Mutating a minibinder against a DUF393 domain-containing protein

The target was a DUF393 domain-containing protein from a Gammaproteobacteria bacterium.

Target sequence: MSTEHANTLYFDGQCPLCSREIKKLKERVKEPICFVDVHHSGLQEKQKRLFLKKLHLFKDGEVKVGFEANLALWLATRYEWFFSVFKLPIIFHFCSMVYNVWAKYRFARRYPDLD

Starting minibinder: QPPLDPNNPFFLFELLYYYKKYHNYMEERKMLEELIPVLKEEIAEYRAMLKAGGLSEKERKEVEAKLAMDIMKLMIVEKRVAQ

The two are predicted to dock like this:
């Protein structure tokens, strides 16, 4: 019944790459999604730490993490035709691996006290 | 054809695909499993704050909203982890 709260993306607003991409997504997504900057969210520190490691998308009663979350957002734009290629299993899992390596390196570099 | 069939001429690539798929799945699952106790601890904390009282009406509504959000997140995460 109160499902409008379920569509939320948690992202690192102090990560320049993340912030720039999220700005583009905010103006292009065809669905109502609440974009929450983890740093201005009122989240407690333990939850904030986990959401700073990777994107977390709570949407339609599901949670998606990392590249899966990132892809789901772009598929909800008019660029679906292009980003649908990333749903191919080999491409998807390779890109997810690349995302995970990048995200681990990025988190360790930016937040060494939280690692 | 079944997955990981050694008679498949692309068996090595198929093996690497399933290894990477499994690794990605387990990494995501581990992160969500870490989130569960964090959410449970926060839910218990918010419930205790509401029970103890002494909050302004504004503070009470804020805690209630955070509690509802954490409960919803926990339900979704537990469903995903159970899969």
């Amino acid at each position: 019944m109160s499902t409008e709260h379920a569509n939320t993306l948690y992202f690192d607003g102090q990560c320049p790459l993340c912030s720039r991409e999220i700005k583009k997504l905010k103006e292009r997504v065809k669905e109502p999604i609440c974009f929450v900057d983890v740093h201005h969210s009122g989240l407690q520190e333990k939850q904030k730490r986990l959401f700073l490691k990777k994107l977390h998308l709570f949407k339609d009663g599901e949670v998606k993490v990392g590249f899966e979350a990132n892809l789901a957002l772009w598929l909800a734009t008019r660029y679906e035709w292009f980003f649908s290629v990333f749903k191919l299993p080999i491409i998807f899992h390779f890109c997810s691996m690349v995302y995970n390596v990048w995200a681990k390196y990025r988190f360790a570099r930016r937040y060494p006290d939280l690692d | 054809q079944p997955p990981l069939d050694p008679n498949n001429p692309f068996f090595l690539f198929e093996l690497l695909y399933y290894y990477k798929k499994y690794h990605n799945y387990m990494e995501e699952r581990k992160m969500l499993e870490e989130l569960i106790p964090v959410l449970k601890e926060e839910i218990a904390e918010y419930r205790a704050m509401l029970k103890a009282g002494g909050l302004s009406e504004k503070e009470r509504k804020e805690v209630e909203a955070k509690l509802a959000m954490d409960i919803m997140k926990l339900m979704i995460v537990e469903k995903r982890v159970a899969q």

All structures and binding effects described here were inferred by computation, and none was observed in an experiment.

Trial 1 made E28M/M69D in the starting design. Binder E28, on the first helix, lay against target V65, while M69, on the second, only grazed target Y10. Predicted binding was far weaker, and the pair was dropped. The variant could not be placed reliably on the target. Removing one carboxylate or introducing the other may have been costly, but the effects could not be separated.

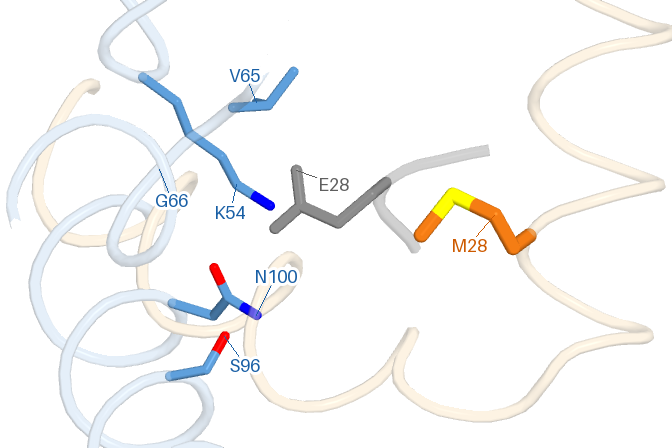
E28M is overlaid on the earlier pose near target K54, V65, S96 and N100, with the old side chain gray, the new one orange and target residues blue. In every panel, a dashed line is a polar contact in that particular model; a bond that most other predictions lack is treated as absent in the text.

Trial 2 tested E34K, at a first-helix position resting on target L50. This charge reversal was computed to be strongly unfavorable and was discarded. No dependable complex emerged. Target R49 and K53 flank this spot, so a lysine probably met repulsion where a glutamate had been welcome.

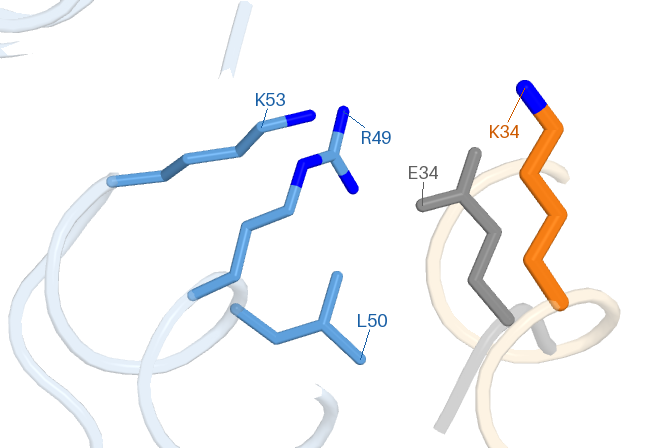
E34K is overlaid on the earlier pose beside target R49, L50 and K53.

Trial 3 combined Y17F/R80K. On the first helix, Y17 touched target P89 and I90. On the second, R80 lay against target V63, hydrogen bonded to its backbone and formed a salt bridge with target E68. The variant was expected to be a stronger binder and became the working design. F17 now met target M97, K80 kept only the packing against V63, and binder N24 lost its hydrogen bond to the backbone of target H93. Shedding the tyrosine hydroxyl may have suited this nonpolar patch, although neither mutation was tested alone.

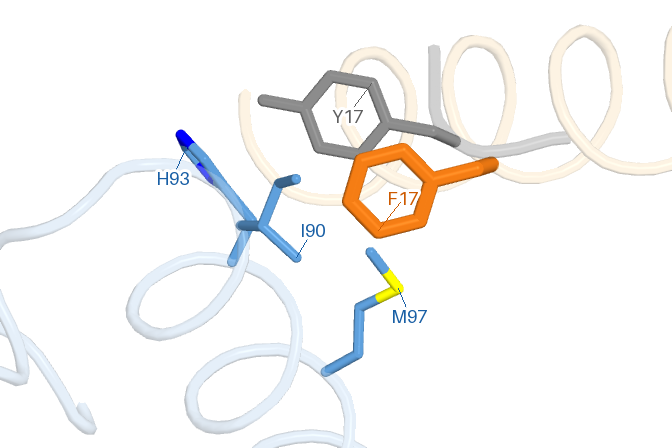
Y17F is shown with target I90, H93 and M97, with the old binder overlaid on the new pose.

Trial 4 introduced Y22E/E45Q on the first helix. Y22 had no lasting contact with the target, and E45 hydrogen bonded to target Q44. Predicted binding was essentially unchanged, so the working design stood. E22 also stayed clear of the target, while Q45 preserved the hydrogen bond. An amide can pair with glutamine much as a carboxylate can, which suggested that the charge at 45 was dispensable.

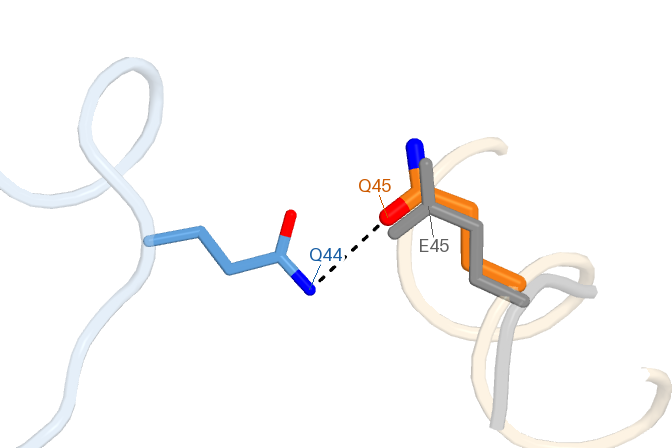
E45Q is shown beside target Q44.

Trial 5 made V38L/E42L. Binder V38 sat against target K46 and Q47, and E42 touched target Q44 and hydrogen bonded to Q47. The variant was far inferior by the score and was set aside. The binder shifted, bringing L38 against target R28 and W74, and L42 against target K24. Binder M31, E41 and E45 lost their respective contacts with target H56, K46 and Q44. The leucines perhaps fitted the original polar surface poorly and favored another patch.

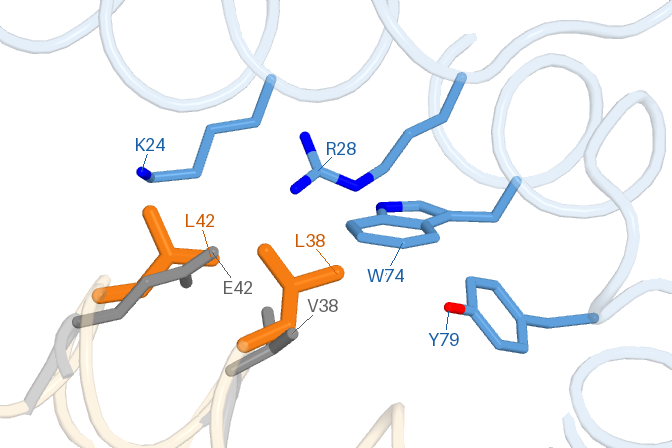
V38L/E42L is shown with target K24, R28, W74 and Y79, with the old binder overlaid on the new pose.

Trial 6 tried N24Y/K73Y. In the working design, N24 only brushed target M97 and N100. K73, on the second helix, lay along target Y10 and F58 and hydrogen bonded to Y10 and Q47. The pair was computed to be unfavorable and was not kept. Y24 reached target F92, H93 and S96, Y73 retained the contacts with Y10 and F58, and binder M72 met target H5. However, target Q47 lost its hydrogen bonds to binder positions 42, 70 and 73. The added packing apparently did not repay the loss of this network, though either tyrosine could have contributed to the decline.

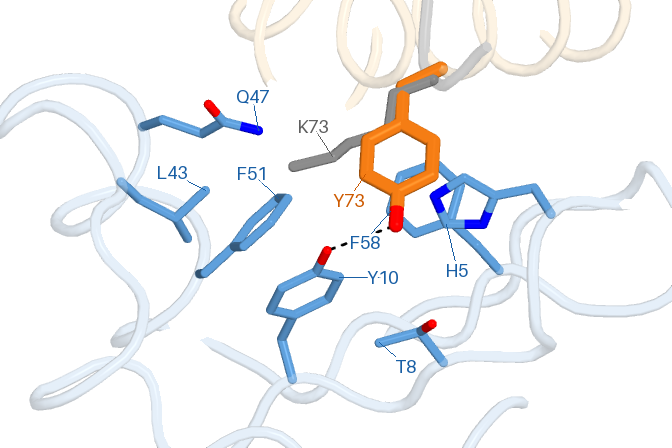
K73Y is shown among target H5, T8, Y10, L43, Q47, F51 and F58.

Trial 7 made E42L/D70L, replacing a residue on each helix that hydrogen bonded to target Q47; E42 also touched target Q44. The result was expected to be a much weaker binder and was rejected. Its position on the target was uncertain. Leucine side chains cannot hydrogen bond, so the Q47 amide may have been left short of partners. Both variants carrying L42 had fared badly, but each also held another mutation.

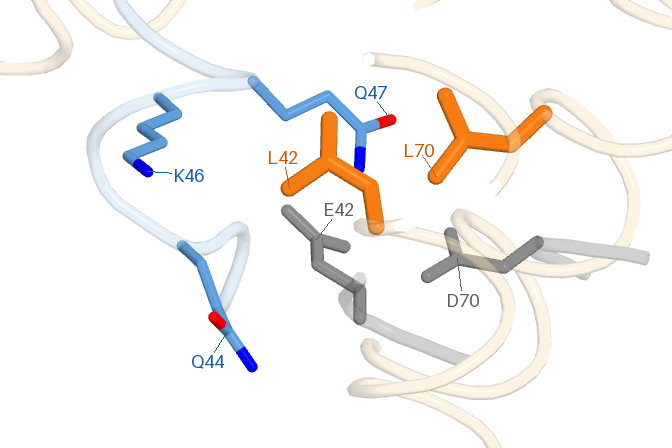
E42L/D70L is overlaid on the earlier pose near target Q44, K46 and Q47.

Trial 8 tested I76Y on the second helix, where the isoleucine nestled against target F58, G61, E62 and V63. Predicted binding fell to a far weaker level, and I76 stayed. The modelling gave no trustworthy arrangement of the complex. A large, rigid ring was probably too much for a site so close to the target backbone.

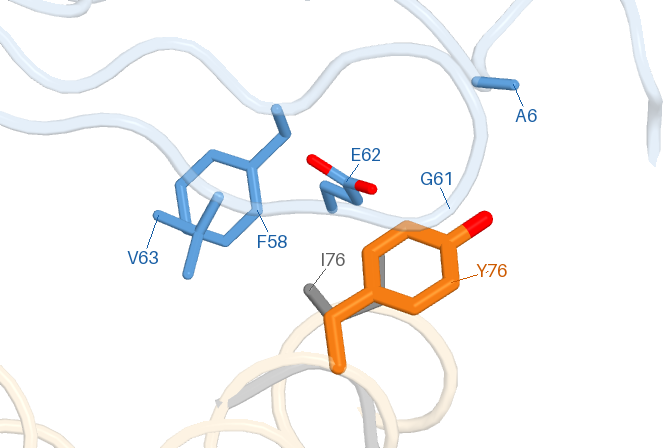
I76Y is shown with target A6, F58, G61, E62 and V63.

Trial 9 changed the same residue, with its contacts to target F58 and G61 through V63, by I76M. The score put this variant about level with the working design, which was retained. M76 kept F58, G61 and E62 but lost V63, while binder K80 gained a salt bridge with target E68. A flexible aliphatic chain could presumably adapt to a space that tyrosine could not.

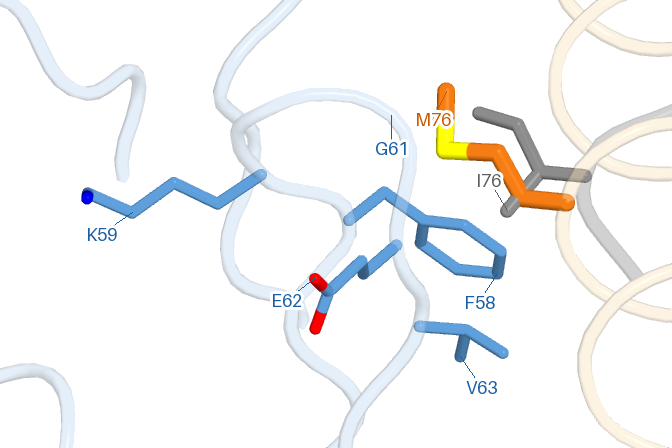
I76M is shown with target F58, K59, G61, E62 and V63.

Trial 10 made E28L alone. In the working design, E28 formed a salt bridge with target K54 but also lay near the like charge of target E68. The mutation was computed to be highly unfavorable and was abandoned. No reliable binding mode was found. Pairing with K54 may have mattered more than repulsion from E68, and the poor showing of the earlier variant containing E28M was consistent with a need for polarity here.

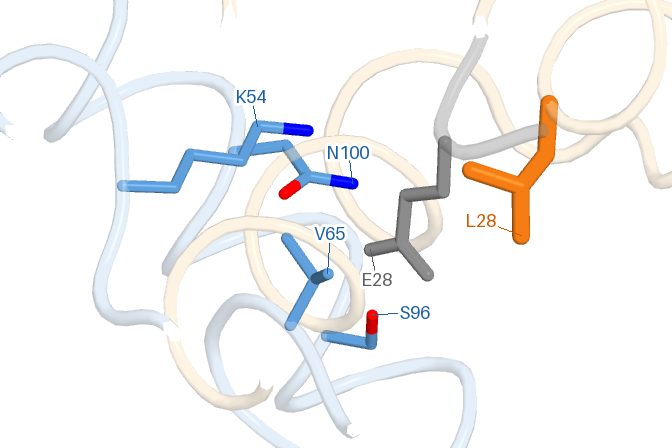
E28L is overlaid on the earlier pose near target K54, V65, S96 and N100.

Trial 11 tested L32I, where the first helix rested on target V63 and V65. Predicted binding hardly moved, and L32 remained. Isoleucine touched the same valines, suggesting that this nonpolar contact tolerated a change in branching.

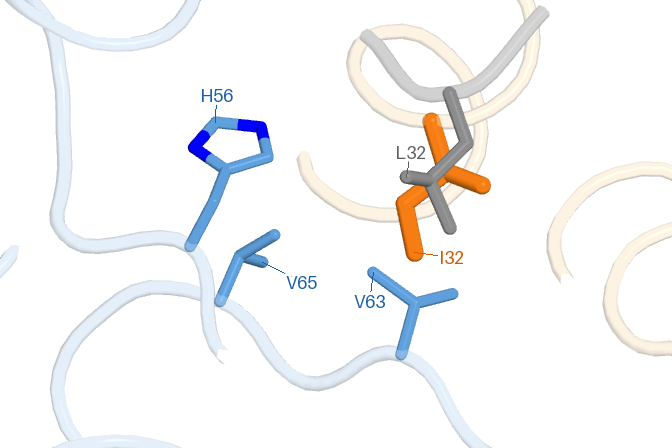
L32I is shown with target H56, V63 and V65.

Trial 12 introduced K20M at a first-helix position that touched target M97. The variant was superior by the score and became the working design, adding M20 to F17 and K80. Methionine spread across target H93, F94 and M97. Nearby, binder H23 came against M97, and binder N24 hydrogen bonded to both the backbone and side chain of H93. A long, uncharged chain probably suited this largely nonpolar helix face better than lysine and helped its neighbors settle.

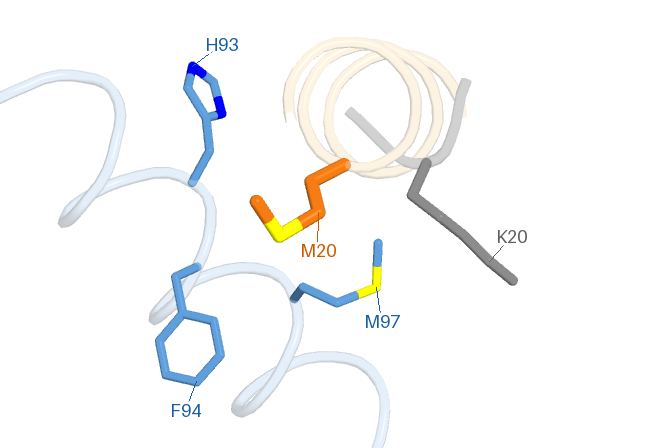
K20M is shown against target H93, F94 and M97.

Trial 13 made V38Q, replacing the valine that lay against target K46 and Q47. Predicted binding was weaker, so the valine was kept. Q38 touched target K46 and L50 and hydrogen bonded to the Q47 backbone. Binder E34 gained a salt bridge with target R49 and binder L35 reached Q47, but binder N24 lost its bond to the target H93 side chain and binder M31 left L50. These exchanges did not clearly explain the decline. A compact side chain may simply fit best, which would also agree with the result for V38L/E42L.

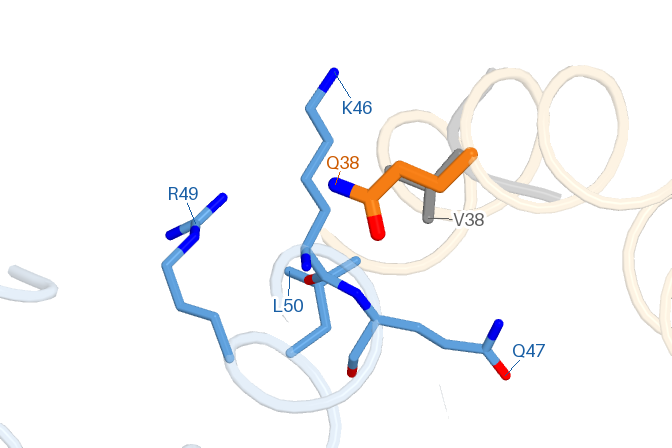
V38Q is shown with target K46, Q47, R49 and L50.

Trial 14 tested M20L, where methionine spanned target H93, F94 and M97. The change was computed to be roughly neutral and was not adopted. L20 touched only M97, binder H23 lost that same residue, and binder N24 lost its bond to the H93 side chain. Since those losses cost little, the earlier gain may have owed more to exchanging lysine for a nonpolar residue than to the extra contacts.

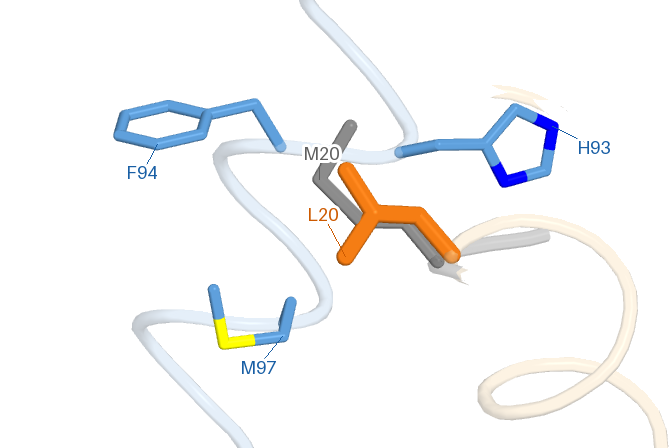
M20L is shown against target H93, F94 and M97.

Trial 15 made E42S/E45S. E42 touched target Q44 and hydrogen bonded to target Q47, while E45 hydrogen bonded to Q44. The variant was expected to bind about as well as the working design, which stayed in place. S42 made only glancing contact with the glutamines, and S45 kept the bond to Q44. Binder E27 gained a salt bridge with target K104, and binder V38 reached target L50. The bond from E42 thus seemed dispensable, and the trouble with L42 may have come from nonpolar bulk or from its accompanying mutations.

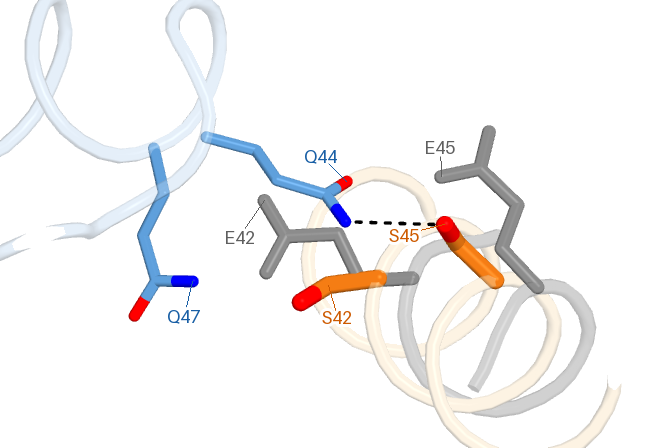
E42S/E45S is shown beside target Q44 and Q47.

Trial 16 tried M31L in the middle of the first helix, where methionine contacted target L50, K53, K54 and H56. The score showed no clear difference, and M31 was retained. Leucine kept all of these except K53. Binder E27 and E34 formed salt bridges with target K104 and K53, respectively, while binder N24 lost its bond to the target H93 side chain. Either nonpolar residue seemed able to fill the site.

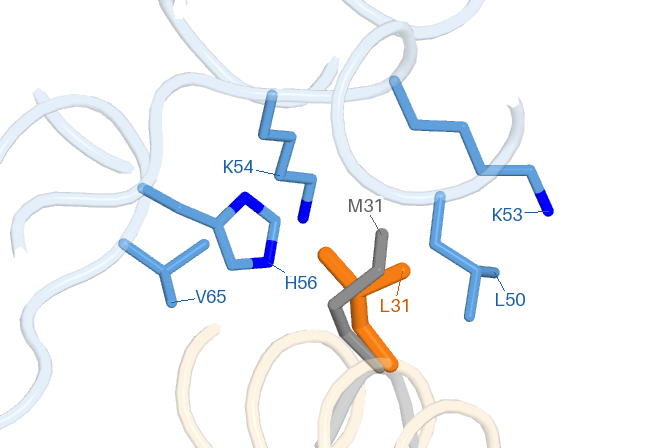
M31L is shown with target L50, K53, K54, H56 and V65.

Trial 17 combined F13H/L35V on the first helix. F13 touched target I90, and L35 rested on target L50 and F51. Predicted binding stayed much the same, and neither mutation was carried forward. H13 only skimmed I90, and V35 kept L50 but lost F51. Binder V38 gained contact with L50 as binder M31 lost it, and binder E34 paired with target K53. Small adjustments by neighbors may have offset the reduced packing.

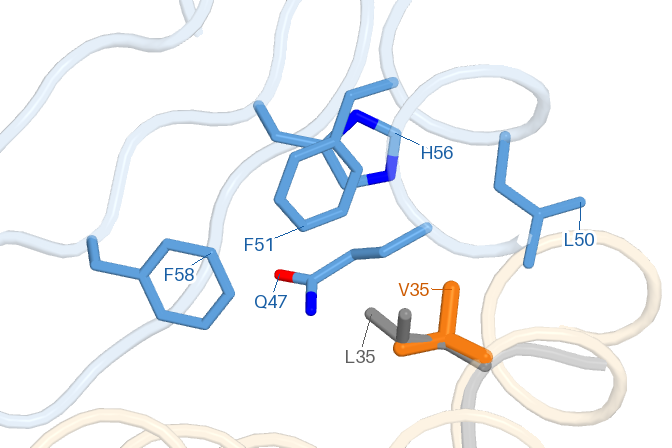
L35V is shown with target Q47, L50, F51, H56 and F58.

Trial 18 made L16F, at a first-helix position without persistent target contact. The mutation was computed to have little effect, leaving the working design unchanged. F16 likewise stayed off the target, so its ring presumably had nothing to add to the interface.

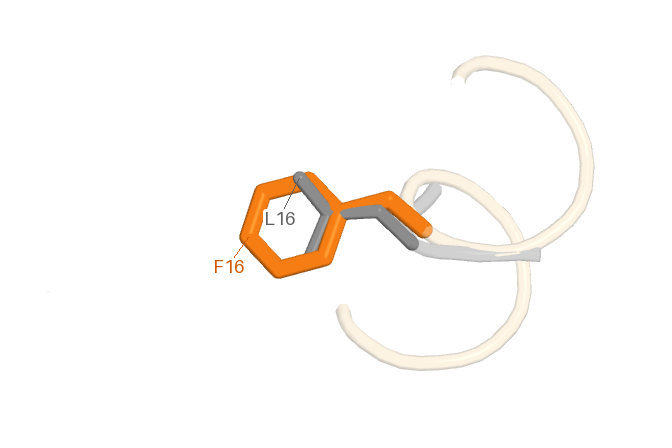
L16F is shown with no target residue close enough to be drawn.

The best design overall was the one from trial 12, carrying Y17F/K20M/R80K. It was expected to be a stronger binder than the starting design, and its interface was modelled with confidence.

Final sequence: QPPLDPNNPFFLFELLFYYMKYHNYMEERKMLEELIPVLKEEIAEYRAMLKAGGLSEKERKEVEAKLAMDIMKLMIVEKKVAQ

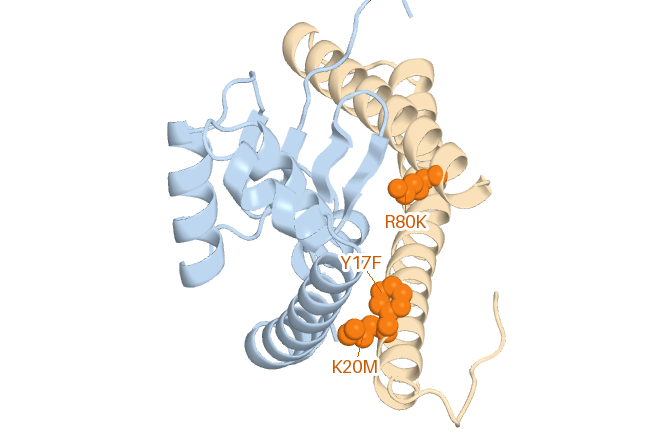
The whole final complex is shown with the target pale blue, the binder pale orange and the side chains that differ from the start as orange spheres.

The predictions favored nonpolar binder residues against the target surface from P89 to M97. Methionine or leucine served at binder position 20. F17, which lay against target P89, I90 and H93 in the final model, was also favored, though only tested together with K80. Farther along, the binder used aliphatic packing: methionine or leucine at 31 against target L50, K54 and H56, leucine or isoleucine at 32 against target V63, and isoleucine or methionine at 76 against target F58. Compact valine was preferred at 38.

The predictions also favored keeping glutamate at binder positions 28 and 34, near target K54 and K53, and keeping polar partners for target Q47, notably binder D70 and K73, although these two were changed only in double mutants. Positions 42 and 45 tolerated small polar side chains. The changes to avoid were a nonpolar residue at 28, lysine at 34, glutamine at 38, tyrosine at 76 and paired leucines around target Q47.